Engineer: The target is a DNA-binding MarR family transcriptional regulator from Actinomycetes: MSTVGSVRNLMTELTSDEIRLWRAWTSASEVSRRRIADDVGAATGLSASDFGVLSRLVHLGEGTLRQNELAASMDWHRSRLSHQLSRMEQRGQVSRSSAGGGMVVTITDAGRAAIDAARPVHAEAVRKHLSGLVPEGQFDAFVDALERIAEGA

The starting nanobody, numbered sequentially, is: DVQLVESGGGLVQAGGSLRVSCAASGRTSRIFLVGWFRQAPGKEREFVAAITWILGTTYYADSVKGRFTISRDSAKNTVYLQMNSLKPEDTAVYYCAAIRLGYGFGPSDRGYYVYWGQGTQVTVSS

Analyst: Every structure and outcome here is a computed prediction, not a laboratory measurement.

Engineer: The first round is L55G/F105Y. The binder's Leu55, in CDR2, rests against the target's Arg66 and Glu69, while Phe105, in CDR3, grazes His59 and Leu60. What happens?

Analyst: Predicted binding is improved, and the pair becomes the baseline. Gly55 hydrogen-bonds through its backbone to Arg66, Tyr105 meets and hydrogen-bonds to the target's His122, and the binder's Gly104 gains a backbone hydrogen bond to His59. The added polar contacts may help, but neither swap can be credited alone.

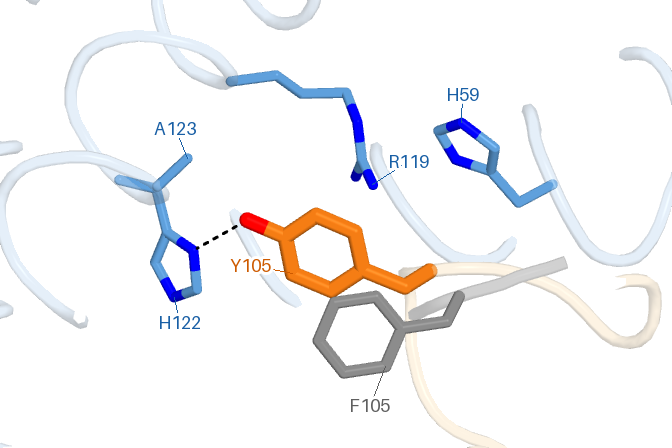
F105Y near the target's His59, Arg119, His122 and Ala123, with the old side chain gray, the new one orange and target residues blue. Only one of the repeated predictions is pictured each time, with dashes for its possible hydrogen bonds; the discussion ignores those that don't recur across predictions.

Engineer: What about Y103Q in CDR3? Tyr103 only brushes the target's Arg56 and Leu60.

Analyst: Predicted affinity is higher, so Gln103 joins the baseline. Its backbone hydrogen-bonds to that of the target's Ser73. The binder's Leu101 settles against Ala72, and its Arg30 switches salt-bridge partners from Asp75 to Glu151, although the hydrogen bonds to His59 and His122 disappear. Shedding a bulky, little-used ring may let the loop seat better.

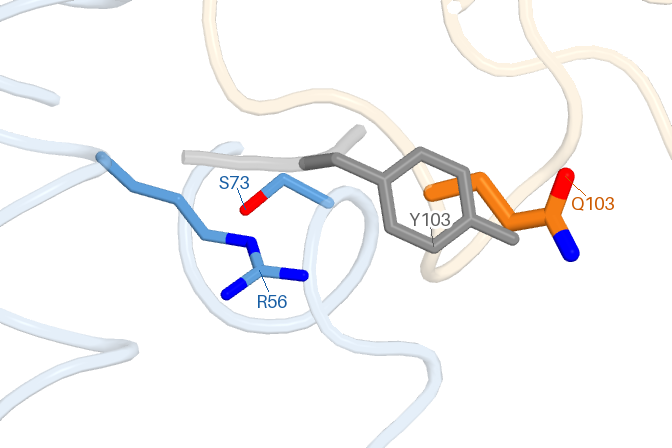
Y103Q with the target's Arg56 and Ser73.

Engineer: And I54L? Ile54, in CDR2, has just a glancing contact with the target's Asn68.

Analyst: This is a much poorer predicted binder. Leu54 skims Asn68 and Ala72, while CDR3 loses Leu101's contact with Ala72 and the backbone bonds from Gly102 to Ala72 and Gln103 to Ser73. Position 54's own contacts don't explain so large a drop; its shape may matter indirectly.

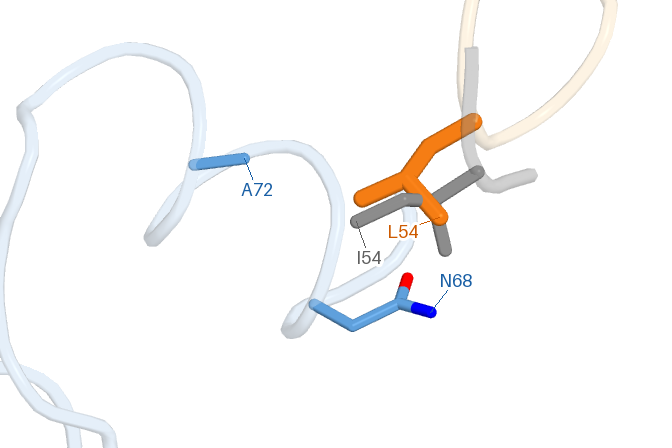
I54L beside the target's Asn68 and Ala72.

Engineer: Next is R100Y in CDR3. Arg100 lies against the target's Ala150 and forms a salt bridge with Glu151.

Analyst: Predicted binding is sharply reduced, and the binder can no longer be placed reliably. Tyrosine lacks arginine's positive charge and flexibility, which probably matter beside this acidic part of the target.

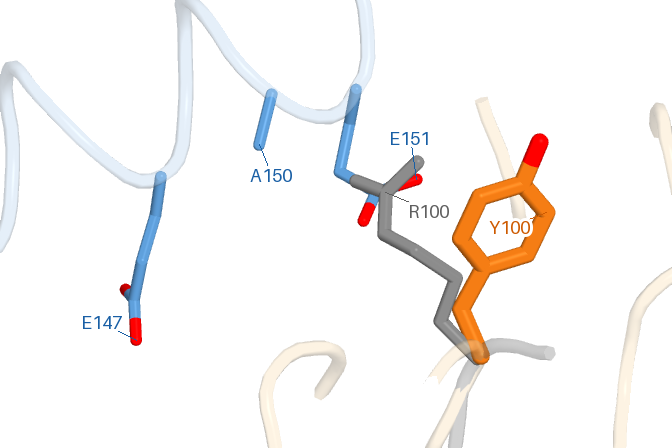
R100Y near the target's Glu147, Ala150 and Glu151.

Engineer: How does G102P fare? Gly102, in CDR3, uses its backbone to hydrogen-bond with the target's Arg56, Ala72 and Ser73.

Analyst: Predicted affinity is far lower. Pro102 keeps the Arg56 bond and touches Leu60 and Ser73, but the backbone pairing with Ala72 and Ser73 goes, including Gln103's. The binder's Phe32 and Leu101 also leave Ala72. Proline has no amide hydrogen to donate and restricts the backbone, either of which could disrupt this arrangement.

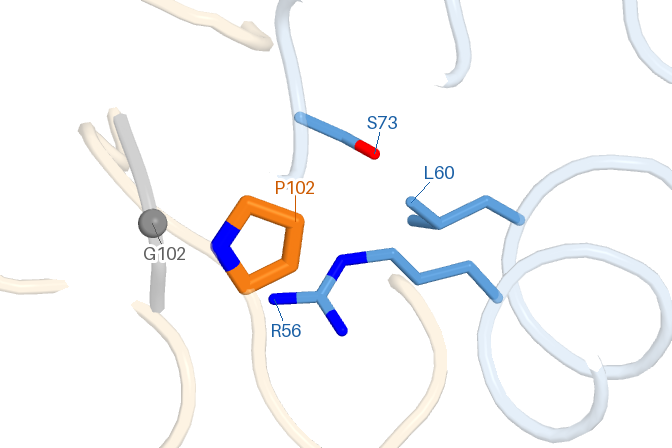
G102P with the target's Arg56, Leu60 and Ser73, the old binder overlaid on the new pose.

Engineer: Then L101N, next door. Leu101 sits against the target's Ala72 and Asp75.

Analyst: That makes a far poorer predicted binder. Asn101 only grazes Ala72, Ser73 and Asp75. Gly102 loses its backbone bond to Ala72, and both Arg30 and Arg100 lose their salt bridges to Glu151. A hydrophobic side chain here may steady the loop in a way that small, polar asparagine cannot.

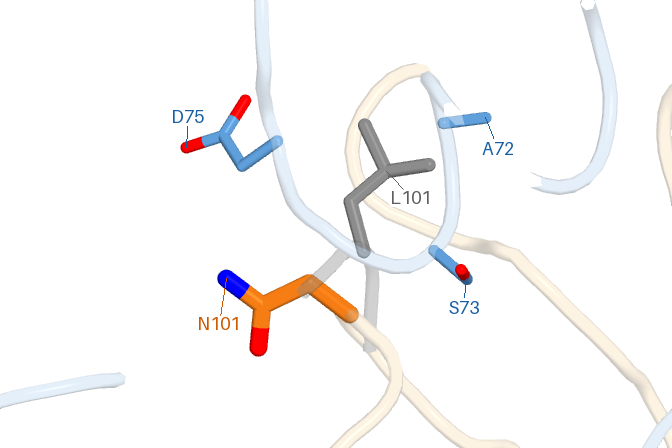
L101N beside the target's Ala72, Ser73 and Asp75.

Engineer: What comes of F32M/I54Y? Phe32, in CDR1, contacts the target's Leu60, Glu69, Ala72 and Ser73, and Ile54 lightly touches Asn68.

Analyst: Predicted binding is greatly reduced. Met32 retains only Ser73, and Tyr54 finds no lasting partner. The binder's Thr52 and Thr57 lose their hydrogen bonds to Glu69, as does Arg30 to Glu151's backbone. Losing the broad ring at 32 could be costly, but position 54 is sensitive too, so the effects can't be separated.

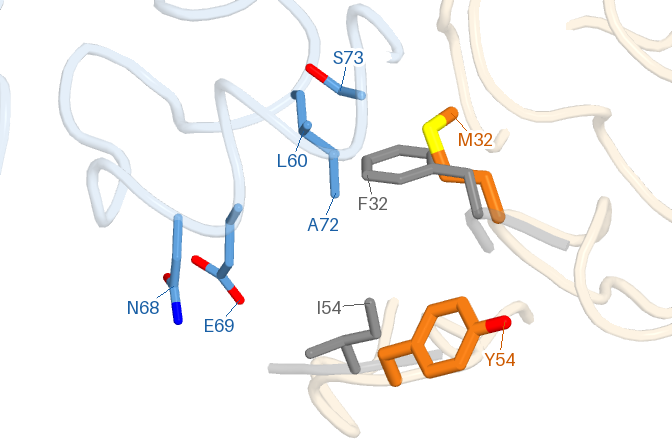
F32M/I54Y with the target's Leu60, Asn68, Glu69, Ala72 and Ser73.

Engineer: Now R100Y/G104Y, both in CDR3. Arg100 contacts the target's Ala150 and Glu151, while Gly104 skims Arg56, Leu60 and Ser73.

Analyst: Predicted affinity is much lower, with no dependable pose. R100Y does that by itself, so this round says little about tyrosine at 104.

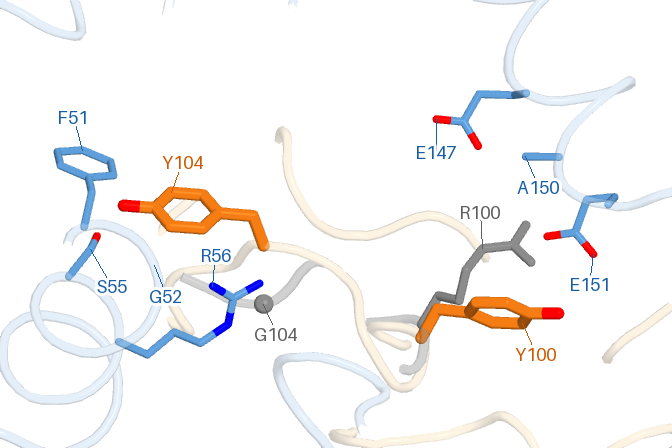
R100Y/G104Y overlaid on the earlier design's pose, near target residues including Ser55, Arg56, Glu147 and Glu151.

Engineer: What does P107K do? Pro107, in CDR3, leans on the target's Leu60.

Analyst: It gives a much better predicted binder and becomes the baseline. Lys107 keeps the Leu60 contact, hydrogen-bonds to the backbones of His59 and Leu60, and forms a salt bridge with Glu62. The binder's Tyr59 moves from Leu60 to Gly61 and Glu62, and Gly104 pairs with Ser73's backbone, though Leu101 leaves Asp75. Lysine offers both a complementary charge and the backbone amide hydrogen that proline lacks, and both plausibly contribute.

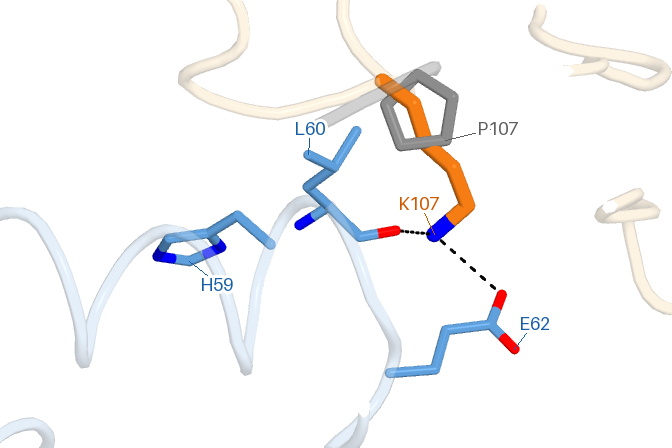
P107K with the target's His59, Leu60 and Glu62.

Engineer: Consider G56R in CDR2, where the binder's Gly56 is at the fringe of the target's Glu69.

Analyst: Predicted binding is essentially unchanged, so Gly56 stays. The arginine remains only loosely in touch with Glu69, although neighbouring Gly55 gains a backbone hydrogen bond to it. No salt bridge forms, suggesting that a nearby opposite charge isn't enough without suitable geometry.

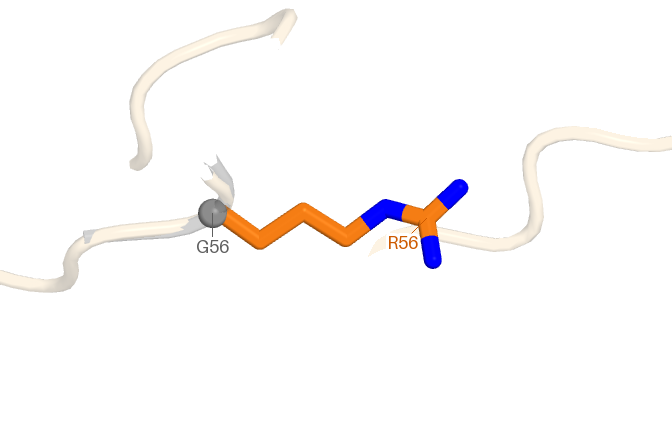
G56R, with no target residue close enough to be drawn.

Engineer: And Y105F, restoring the original residue? Tyr105 now lies along the target's Arg56.

Analyst: Predicted affinity is about the same, and the baseline keeps Tyr105. Phenylalanine makes the same Arg56 contact, so the hydroxyl appears dispensable in this setting.

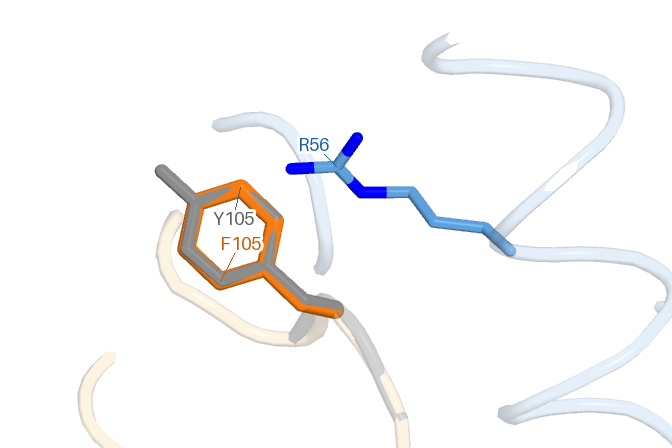
Y105F beside the target's Arg56.

Engineer: How about G55D in CDR2? Gly55 at this point only brushes the target's Glu69.

Analyst: There is no real change in predicted binding, and the swap isn't kept. Asp55 forms a salt bridge with the target's Arg66 but also sits close to negatively charged Glu69. Attraction and repulsion may cancel, or this position may simply contribute little.

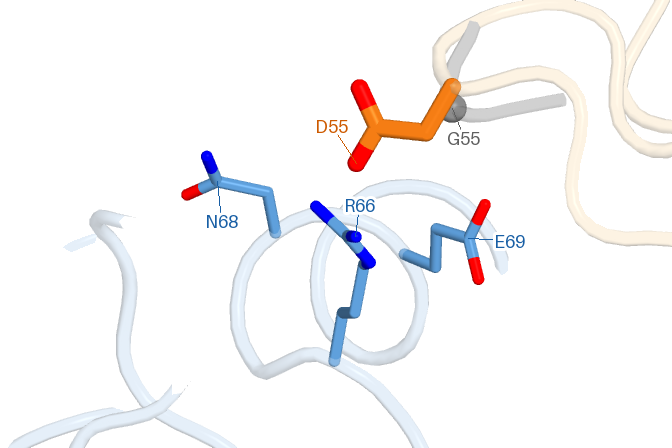
G55D near the target's Arg66, Asn68 and Glu69.

Engineer: Next, G104R. Gly104's backbone now hydrogen-bonds to the target's Arg56 and Ser73.

Analyst: Predicted binding is severely reduced, and no trustworthy pose emerges. With the backbone so close to the target, there may be no room for a long side chain, and a positive charge near Arg56 could add repulsion.

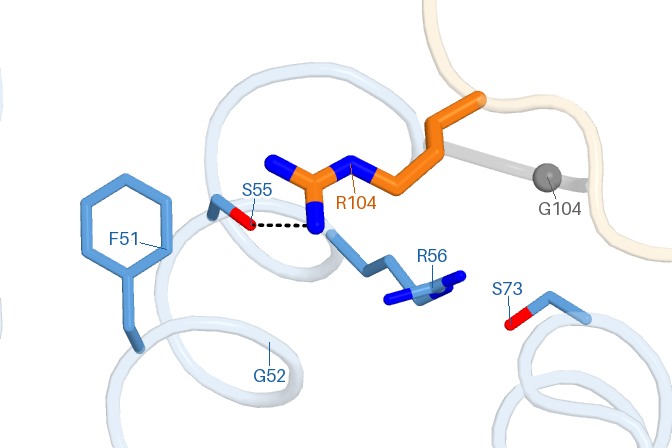
G104R among the target's Phe51, Gly52, Ser55, Arg56 and Ser73.

Engineer: What of L101F? Leu101 currently rests against the target's Ala72.

Analyst: It is neither a better nor a poorer predicted binder, so leucine remains. Phe101 covers Ala72 and reaches Asp75, and the binder's Val114 picks up Glu147. Alongside the asparagine result, this suggests that hydrophobic bulk matters here more than exact shape.

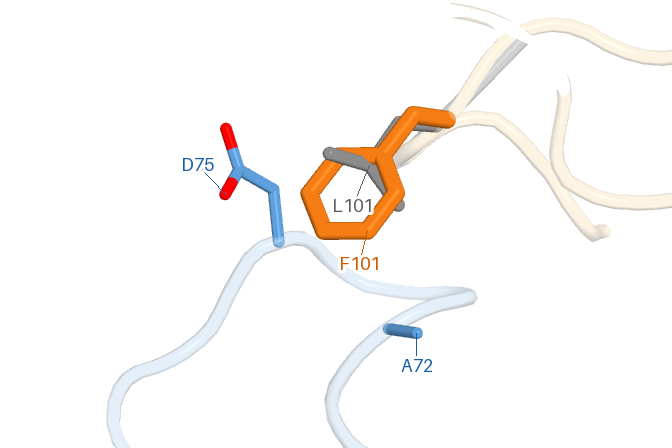
L101F with the target's Ala72 and Asp75.

Engineer: Then T52Y in CDR2. Thr52 nestles against the target's Glu69 and hydrogen-bonds to it.

Analyst: Predicted affinity is lower. Tyr52 touches Leu60, Leu65 and Glu69, but the hydrogen bond is gone. The wider contact apparently doesn't make up for a small hydroxyl side chain well placed beside the carboxylate.

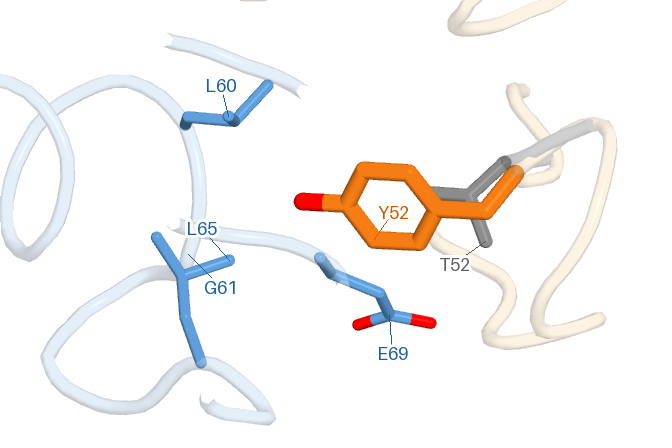
T52Y near the target's Leu60, Gly61, Leu65 and Glu69.

Engineer: What happens with Y59E/G102F? The binder's Tyr59, in CDR2, lies over the target's Gly61 and Glu62, and Gly102 pairs with Ala72's backbone.

Analyst: Predicted binding is heavily reduced, and the pose shifts. Glu59 merely grazes the target's His59, while Phe102 contacts Arg56 and Leu60. The binder's Gly104 reaches Ser55, and Tyr105 meets Arg119 and His122, but CDR3 loses its hold on Ala72 and Gln103's bond to Ser73. Crowding at 102 or repulsion between Glu59 and the target's Glu62 could be responsible; neither is isolated.

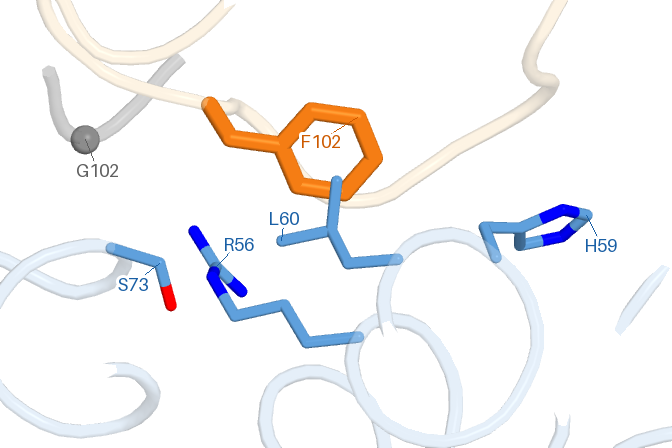
G102F with the target's Arg56, His59, Leu60 and Ser73, the old binder overlaid on the new pose.

Engineer: And G55L, bringing back the starting leucine? Gly55 has only its faint contact with the target's Glu69.

Analyst: Predicted binding is effectively unchanged, so Gly55 stays. Leu55 again lies against Arg66 and Glu69. Glycine, aspartate and leucine fare alike, pointing to a tolerant position. Each first-round swap can be undone singly on this later baseline without clear cost, so the source of that early gain remains unresolved.

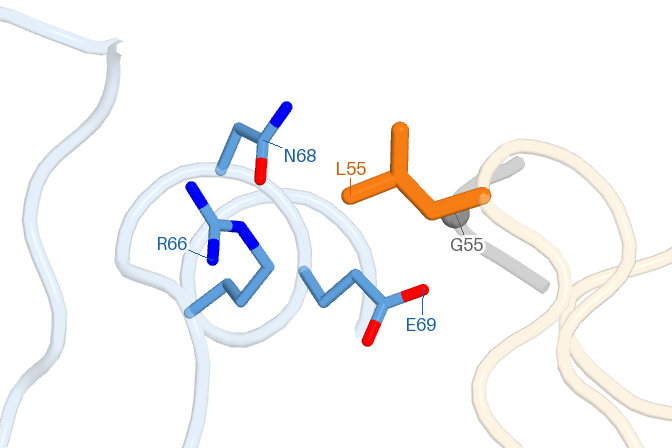
G55L beside the target's Arg66, Asn68 and Glu69.

Engineer: Which design is best overall?

Analyst: The one carrying L55G/Y103Q/F105Y/P107K, a far better predicted binder than the start, with a confidently modelled interface: DVQLVESGGGLVQAGGSLRVSCAASGRTSRIFLVGWFRQAPGKEREFVAAITWIGGTTYYADSVKGRFTISRDSAKNTVYLQMNSLKPEDTAVYYCAAIRLGQGYGKSDRGYYVYWGQGTQVTVSS

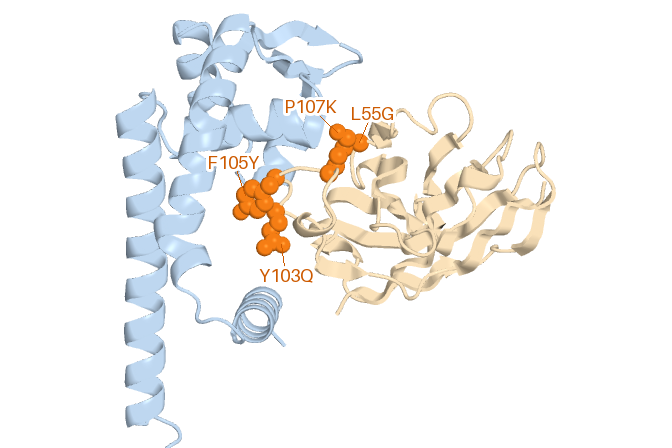
The whole final complex, with the target pale blue, the binder pale orange and side chains that differ from the start as orange spheres.

Engineer: So what does this target want from a binder?

Analyst: The predictions favor a CDR3 whose backbone lies close to the target's Arg56, Ala72 and Ser73, with glycine at binder positions 102 and 104, glutamine rather than tyrosine at 103, and a hydrophobic leucine or phenylalanine at 101. They favor positive charges that reach acidic partners: Lys107 to the target's Glu62, and Arg100, accompanied by Arg30, to Glu151.

Around that core, the binder's Thr52 and Thr57 hydrogen-bond to Glu69, Tyr115 hydrogen-bonds to Glu151, and Phe32 and Tyr59 supply aromatic surface, though of these only Thr52 is varied alone. Ile54 is best retained despite its slight contact, while positions 55, 56 and 105 tolerate the alternatives tried.

The predictions argue against proline at 102 or 107, arginine at 104, asparagine at 101, and tyrosine in place of Arg100 or Thr52. Extra contacts are not favored when they cost the backbone pairing or a well-placed polar bond.